A site assembled from helices, where exposed aromatic and aliphatic side chains lie among charged and polar ones, poses a problem of chemical matching. A binder has to cover the nonpolar surface while offering the neighbouring polar groups something in exchange for the water they lose. The site considered here belongs to an integrating conjugative element protein from Marinobacter, and the binder is a 70-residue miniprotein. No experimental measurements are used: all structures and binding effects are computational predictions.

Target sequence: MNRHLLQSLGFVVTVLASASTLAADSIQTIRIFETNDQFVLQDERLSDRVQIEVYDMDSKNRATKQLNQRMRALVPKKIQPTKVEKAYRDAFSQVLNSPHWPAINQEIQAGARAIEAAMRFGIEKLPAIVFNDRQVVYGERSLKAALAVYSRENH

Starting binder sequence: MSESLIAFLIQKYLEDVSEELEEVPVSVLGENLRIKGASYDEVLRAARILERRGEVEVFEKDGEIRIRLV

Predicted starting complex, target first:
């Protein structure tokens, strides 16, 4: 009688350990949608094969503000009506040819990718973390906290 | 230069210009964006994308194609 009960308890422990291992090994991709410096990406013990992508949802707005500020600095404060179009055209050309353009362009492109990804995954609020392109966790400001939520929801 | 980048730049240029001008020729946008490798056809296609989104109006006036914010 006592040997049969001990063997049954051993099985239960083995099954629980196996389930925990499978859940941890199932993460292959993590996409983090964040606003300006609000997300903590701490060192986590994840497989080297896990792909982590961070999307800065403010990047396009920063690029827009930079473009606007640089245009305003180049457009004269007072312009003759017949020269308004030329003044704006020349300012725009100067921004596009400036040493600042590569950084502005990079932020526009990064922002466009972030918005497209957020739309593709149906992101409704920030911060958001998408596991394996399927499960979204909202409101967690660190990867560790998001992993804890993910593990609970997949138990 | 991607059409989405061209469309973004058209929109931001129009937003800046709108304080002084109601409309601009698409050819002016084409001249500025050519230095970054955009063709006139690419600029016009990007303008039409913005129009389909309801963000701009593309129209013909005095033999040229013009654009303004909606």
């Amino acid at each position: 009688m006592n040997r049969h009960l001990l063997q049954s308890l051993g099985f239960v422990v083995t099954v629980l350990a196996s389930a925990s291992t499978l859940a941890a090994d199932s993460i292959q991709t993590i996409r983090i949608f964040e606003t300006n410096d609000q997300f903590v990406l701490q060192d986590e013990r994840l497989s080297d094969r896990v792909q982590i992508e961070v999307y800065d949802m403010d990047s396009k707005n920063r690029a827009t503000k930079q473009l606007n500020q640089r245009m305003r600095a180049l457009v004269p404060k007072k312009i003759q009506p017949t020269k308004v179009e030329k003044a704006y055209r020349d300012a725009f050309s100067q921004v596009l040819n400036s040493p600042h353009w590569p950084a502005i362009n990079q932020e526009i492109q990064a922002g466009a990718r972030a918005i497209e990804a957020a739309m593709r995954f149906g992101i409704e609020k920030l911060p958001a973390i998408v596991f394996n392109d399927r499960q979204v966790v909202y409101g967690e400001r660190s990867l560790k906290a998001a992993l804890a939520v993910y593990s609970r929801e997949n138990h | 230069m991607s059409e989405s980048l061209i469309a973004f730049l058209i929109q931001k240029y129009l937003e800046d210009v709108s304080e002084e001008l109601e409309e601009v020729p698409v050819s002016v946008l084409g001249e500025n964006l050519r230095i970054k490798g955009a063709s006139y056809d690419e600029v016009l296609r990007a303008a039409r994308i913005l129009e389909r989104r309801g963000e701009v109006e593309v129209f013909e006036k005095d033999g040229e194609i013009r654009i303004r914010l909606v």

In the starting model, the binder's first helix lays L5, F8, L9, K12, Y13, D16 and V17 along a target surface that includes L67, M71, Y88, F92, W101 and I108. The following loop meets target V84 and E85, the second helix passes target R89 and F92, and binder K36, in the loop beyond, reaches target L96 and W101. Each trial mutates the incumbent, the best design up to that point, and is judged against it.

In trial 1, K12Q+E31P+K36M is computed to bind far more weakly. Binder K12 originally rests against target T64, E31 grazes target R89, and K36 hydrogen-bonds to the backbone of target L96. The variant cannot be placed reliably, so its new contacts are unknown. Proline may distort the second helix and methionine cannot donate the lysine's hydrogen bond, but the effects are not separable here.

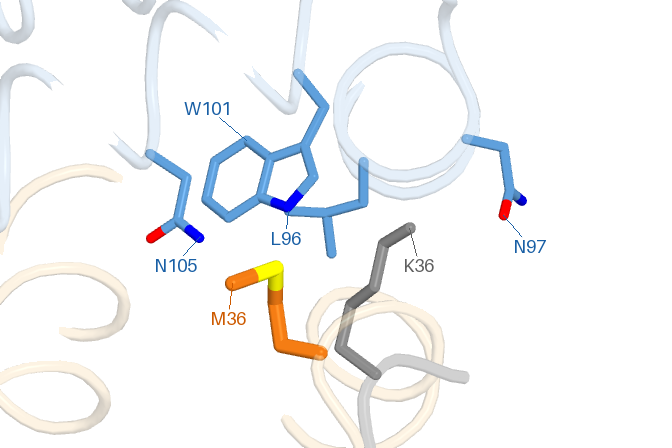
K36M is overlaid on the earlier design's pose near target L96, N97, W101 and N105, with the old side chain gray, the new one orange and target residues blue. In every panel, a dashed line is a polar contact in that particular model; some don't hold up in repeat predictions, and the text doesn't count them.

For trial 2, our calculations indicate that Y13F+L21Y+P25F strongly disfavors complex formation. In the incumbent, Y13 lies among target M71, Y88 and F92 and hydrogen-bonds to the R89 backbone, while in the loop L21 covers target V84 and E85 and P25 brushes E85. Again no dependable binding mode emerges. Two new rings may overload the loop, although no single mutation can be blamed.

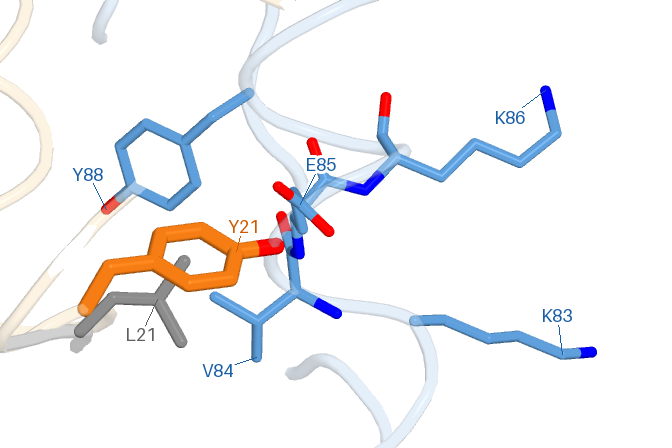
L21Y is superimposed on the earlier design's pose beside target K83, V84, E85, K86 and Y88.

With E19S, in trial 3, predicted affinity stays about level with the incumbent's. This loop glutamate only skims target Y88, and serine makes no persistent contact, which suggests that the position contributes little. The starting design is kept.

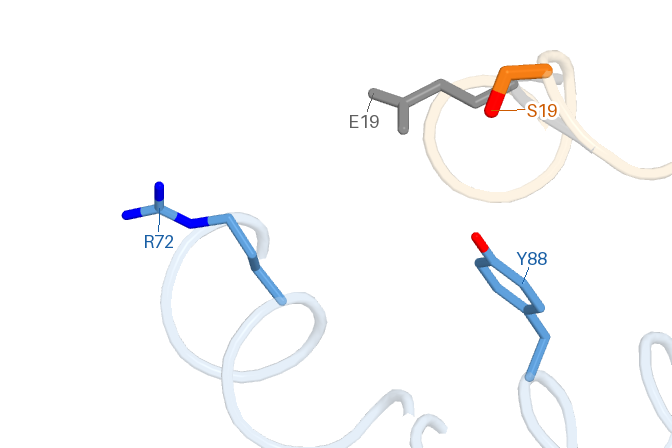
E19S is shown with target R72 and Y88.

The computed result of trial 4, D16A+V28T, is tighter binding. In the first helix, alanine gives up the aspartate's hydrogen bond to target N68 and only lightly touches target M71 and Y88. In the second, threonine preserves the valine's contact with target R89 and adds a hydrogen bond to target E85. Binder L9 also gains target F92 and L96, and V24 gains E85, while L33 loosens from F92. Removing a carboxylate from beside nonpolar residues and supplying a hydroxyl to an acidic one are both plausible benefits, and the trial does not distinguish them. The pair is carried forward in the new incumbent.

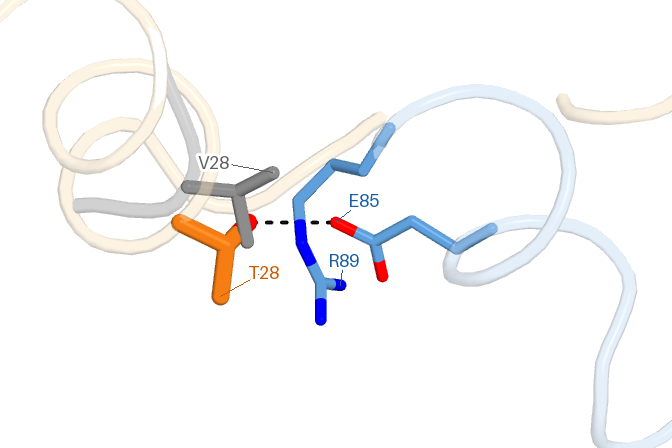
V28T is shown with target E85 and R89.

Calculations for trial 5 indicate that K12M+K36Q is strongly unfavorable to the complex. Methionine touches target T64 and L67, as lysine does in the incumbent. Glutamine keeps the contacts at position 36, including the bond to the target L96 backbone, and adds a hydrogen bond to target W101. Elsewhere the bond between binder T28 and target E85 disappears and two positive charges are gone, but the local contacts do not explain so large a decline.

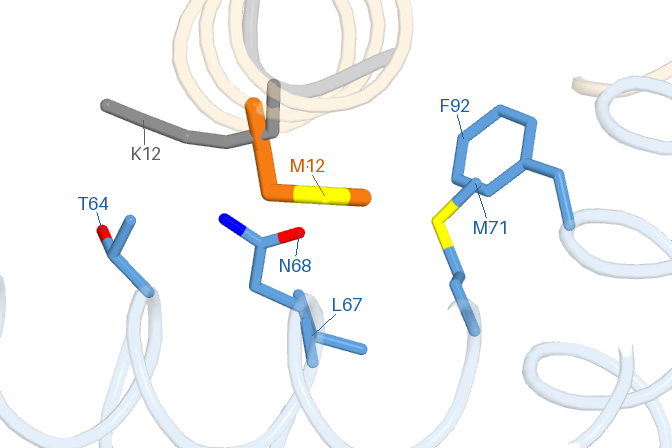
K12M is shown among target T64, L67, N68, M71 and F92.

Trial 6, T28E+N32W, leaves predicted affinity far below the incumbent's. Both positions belong to the second helix, where T28 bonds to target E85 and N32 bonds to the target R89 backbone while touching F92. The variant has no trustworthy pose. Glutamate would bring like charges together near E85, and tryptophan may be too large for the space, so either could be responsible.

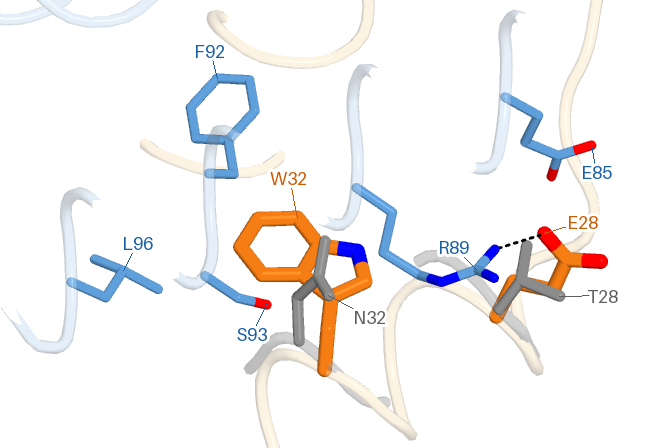
T28E and N32W are shown with target E85, R89, F92, S93 and L96.

For F8K+K12Y, in trial 7, the computation gives much weaker binding. Binder F8 fits against target K60, L67 and I108, whereas its replacement makes only glancing contact with K60, I108 and I115. The tyrosine spreads beyond target T64 and L67 to K60, A63 and I108, partly taking over the vacated surface, and binder L9 loses target F92 and L96. A charge is probably a poor substitute for a ring in this largely nonpolar recess, though the tyrosine may share the cost.

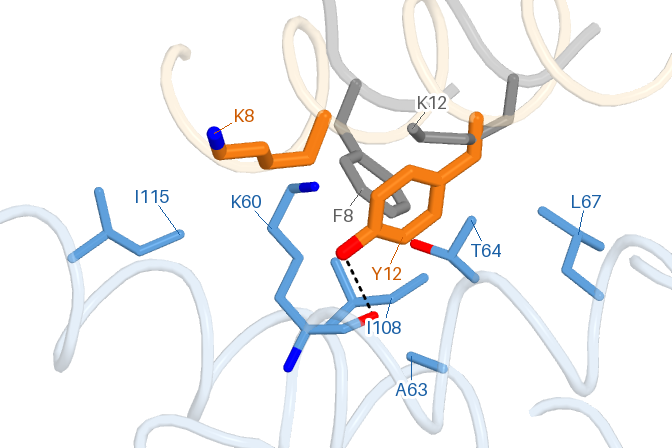
F8K and K12Y are shown with target K60, A63, T64, L67, I108 and I115.

In trial 8, the calculations indicate that P25G greatly disfavors association. Proline scarcely meets target E85, while glycine forms a backbone hydrogen bond to it. Binder Y13 and R66 also gain interactions, although F8 loses target L67. The contacts account poorly for the result. A reasonable inference is that proline holds the loop in shape, and that the flexibility of glycine costs more than the new bonds repay.

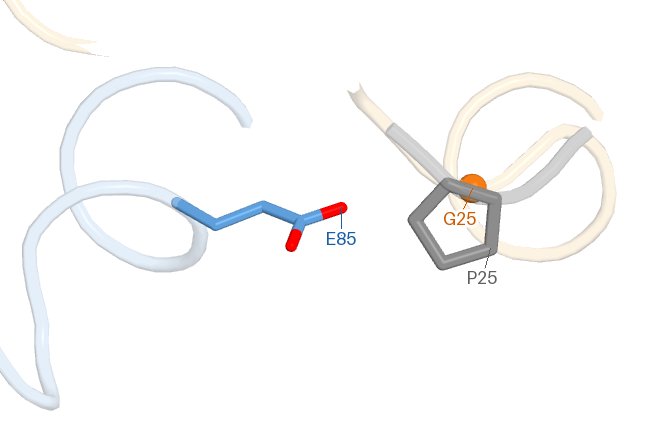
P25G is shown beside target E85.

Predicted affinity falls steeply from the incumbent's with L33D, trial 9. This leucine of the second helix has only marginal contact with target F92 and L96, yet the aspartate variant cannot be positioned with any certainty. A carboxylate is probably costly in these nonpolar surroundings, and it may also disturb the binder's own core.

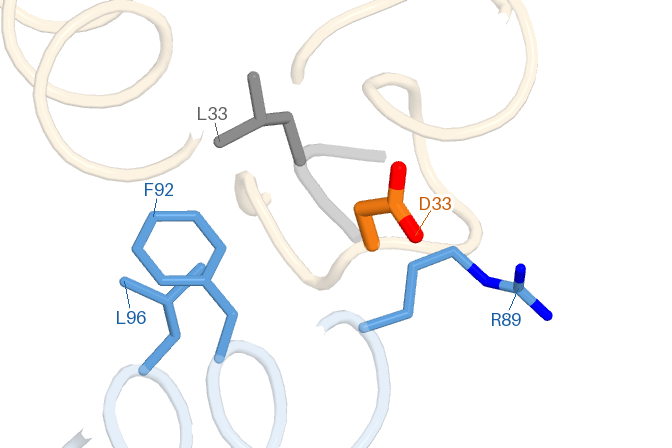
L33D is laid over the earlier design's pose near target R89, F92 and L96.

Trial 10, F8H, is computed to bind much less tightly. No reliable arrangement replaces the one in which phenylalanine meets target K60, L67 and I108. Histidine is still aromatic, but smaller and more polar, so this isolated change suggests, in agreement with F8K, that the position needs a substantial nonpolar surface.

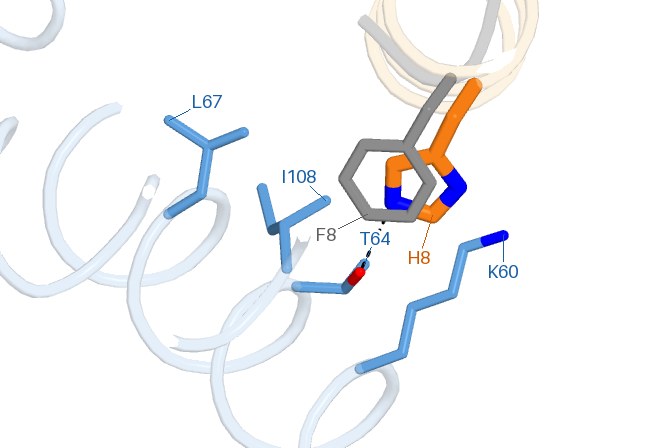
F8H is shown with target K60, T64, L67 and I108.

Our calculations find F8L+L21Y+E31R, trial 11, highly unfavorable to complex formation. The mutations alter the F8 contact with target K60, L67 and I108, the L21 contact with target V84 and E85, and the slight approach of E31 to target R89. The variant's placement is unresolved. Leucine may underfill the recess, tyrosine may crowd the loop, and arginine may repel R89. L21Y has now appeared in two unfavorable combinations, but never alone.

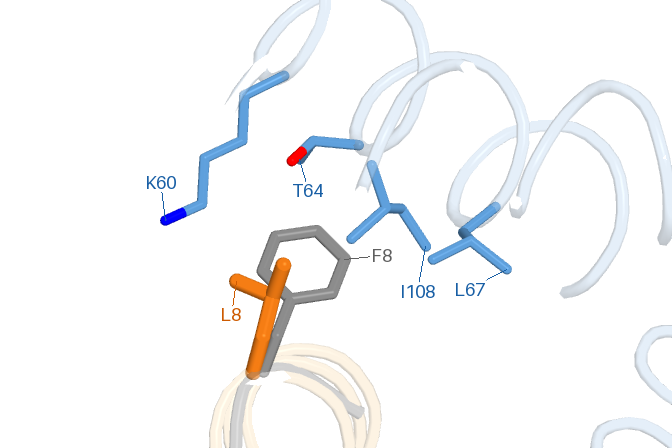
F8L is overlaid on the earlier design's pose with target K60, T64, L67 and I108.

Taken by itself in trial 12, K36M lowers predicted affinity relative to the incumbent. Methionine still lies against target L96 and W101, but the hydrogen bond to the L96 backbone is lost. The lysine appears to serve twice, with its methylenes covering nonpolar surface and its charged tip providing a polar interaction. The decline is smaller than in trial 1, which hints that the other mutations there also mattered.

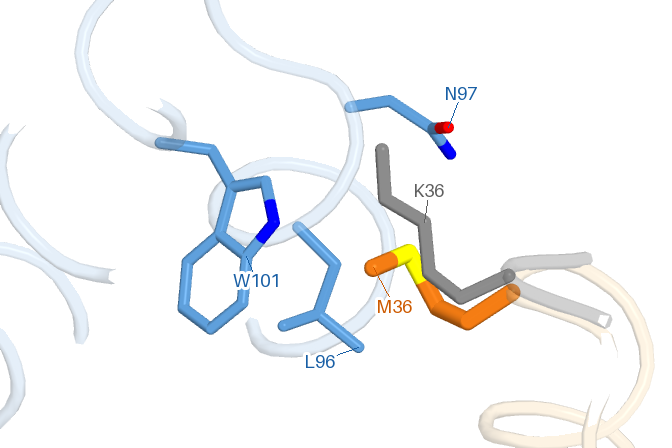
K36M is shown with target L96, N97 and W101.

Far weaker binding is computed for S2E+Y13W+L33M in trial 13. Position 2 remains at the fringe of target Q109, tryptophan touches the same target Y88, R89 and F92 as tyrosine, and methionine makes firmer contact with F92 than leucine does. Only binder L9's contact with target L96 is lost elsewhere. The larger ring might hold the helices apart, but the contacts offer no clear explanation.

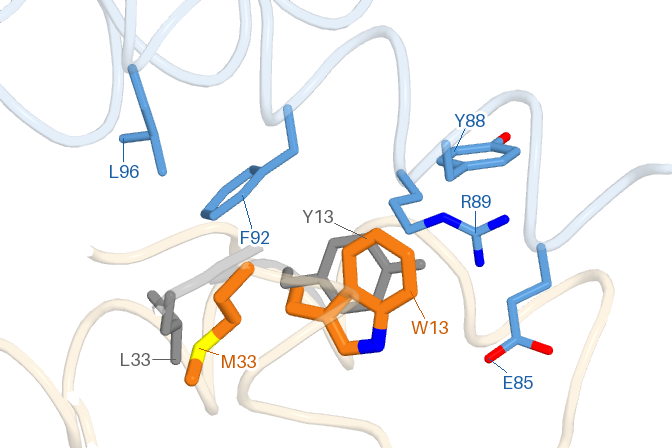
Y13W and L33M are shown with target E85, Y88, R89, F92 and L96.

In trial 14, our calculations indicate that K12F favors complex formation. Where lysine touches target T64 and L67, phenylalanine leaves T64 and reaches L67, N68, M71 and F92. Neighbouring contacts shift, with binder Y13 regaining target M71 and its bond to the R89 backbone, L33 regaining F92, and L9 releasing L96. The ring probably helps by filling a hydrophobic patch that lysine leaves open. Neither methionine nor tyrosine reaches M71 or F92 from this position, although each is tested only alongside another mutation. K12F joins the incumbent.

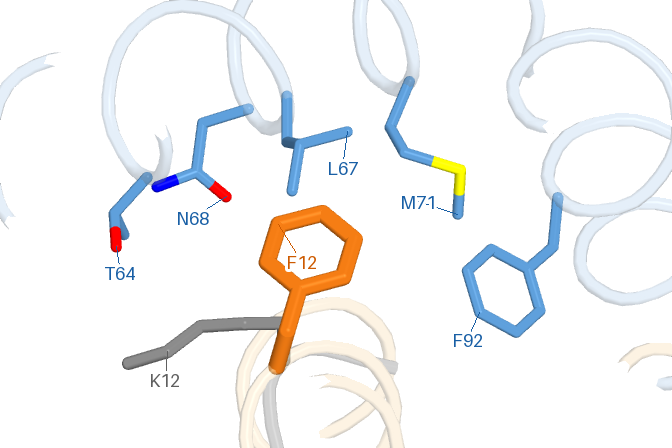
K12F is shown among target T64, L67, N68, M71 and F92.

V17I, in trial 15, roughly retains the incumbent's predicted affinity. Isoleucine, like valine, sits against target Y88 from the first helix, and binder T28 loses its contact with target R89. The extra methylene seems to be tolerated without finding a new partner, and the mutation is not adopted.

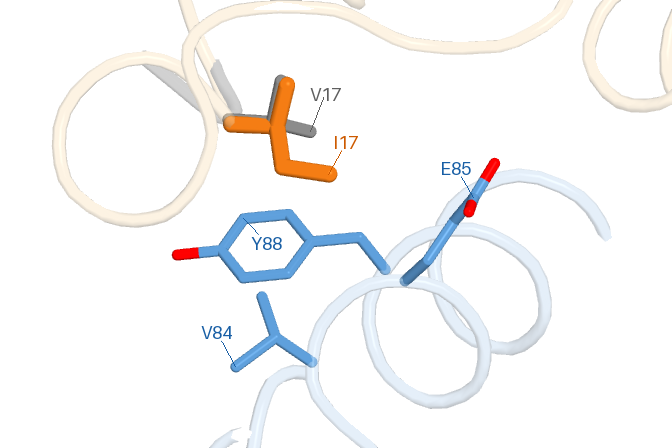
V17I is shown with target V84, E85 and Y88.

For trial 16, Y13F+V17I+N32A, the computed binding is tighter. Binder positions 13 and 32 both surrender hydrogen bonds to the target R89 backbone. F13 leaves target M71 and nestles against Y88, R89 and F92, I17 now reaches target V84 as well as Y88, and A32 leaves F92 and bonds through its backbone to target S93. Binder L5 gains target W101, L9 recovers L96, and E31 closes on R89. Trimming polar groups may allow the surfaces to settle closer together. Since V17I alone is neutral, the gain presumably involves the other mutations or the combination. All three are kept.

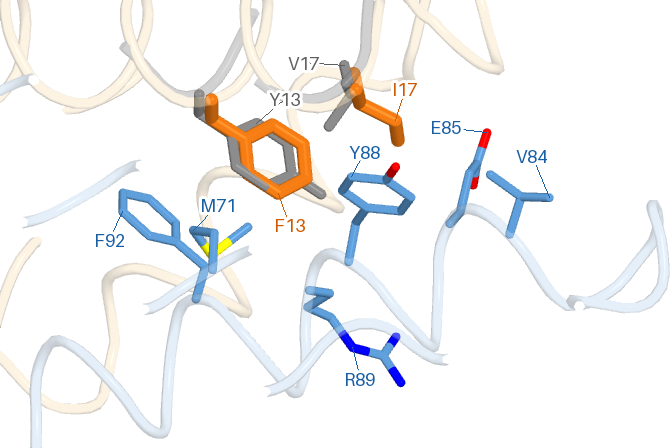
Y13F and V17I are shown with target M71, V84, E85, Y88, R89 and F92.

This design, K12F+Y13F+D16A+V17I+V28T+N32A relative to the start, is the best overall. Its predicted binding is far stronger than that of the starting design, and its interface is modelled with confidence.

Final binder sequence: MSESLIAFLIQFFLEAISEELEEVPVSTLGEALRIKGASYDEVLRAARILERRGEVEVFEKDGEIRIRLV

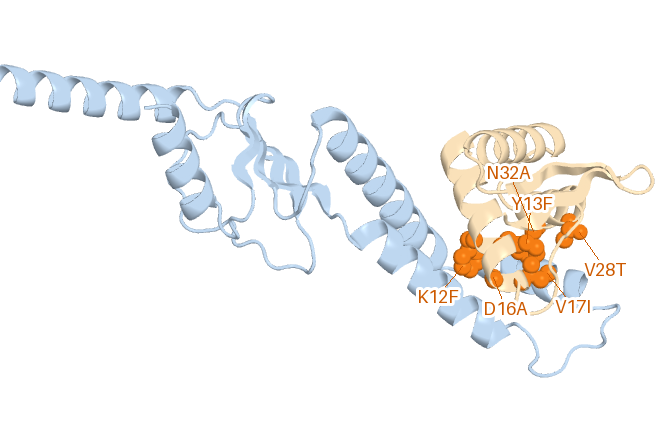
The whole final complex is shown with the target pale blue, the binder pale orange and the side chains that differ from the start as orange spheres.

The predictions favor a binder whose first helix presents a continuous hydrophobic face. Phenylalanine at position 8 covers target L67 and I108, and phenylalanine at 12 spans target L67, M71 and F92, with single mutations supporting both choices. L5 and L9 cover the region around target W101, while F13, I17 and L21 continue across target F92, Y88 and V84. Small side chains at binder positions 16 and 32 suit this arrangement, although their evidence comes only from combinations.

Around that face, the modelled complex uses selected polar partners: binder T28 and R66 for target E85, E31 for target R89, and K36 for the target L96 backbone. The predictions also favor retaining proline at 25 and a nonpolar residue at 33, despite their light contact in the designs where they are tested. They argue against polarity at 8, a carboxylate at 33, glycine at 25 and methionine at 36, and more tentatively against large rings at 21 and 32 or tryptophan at 13. An added hydrogen bond does not by itself improve predicted binding, which appears to depend more on close nonpolar fit and a well-held binder shape.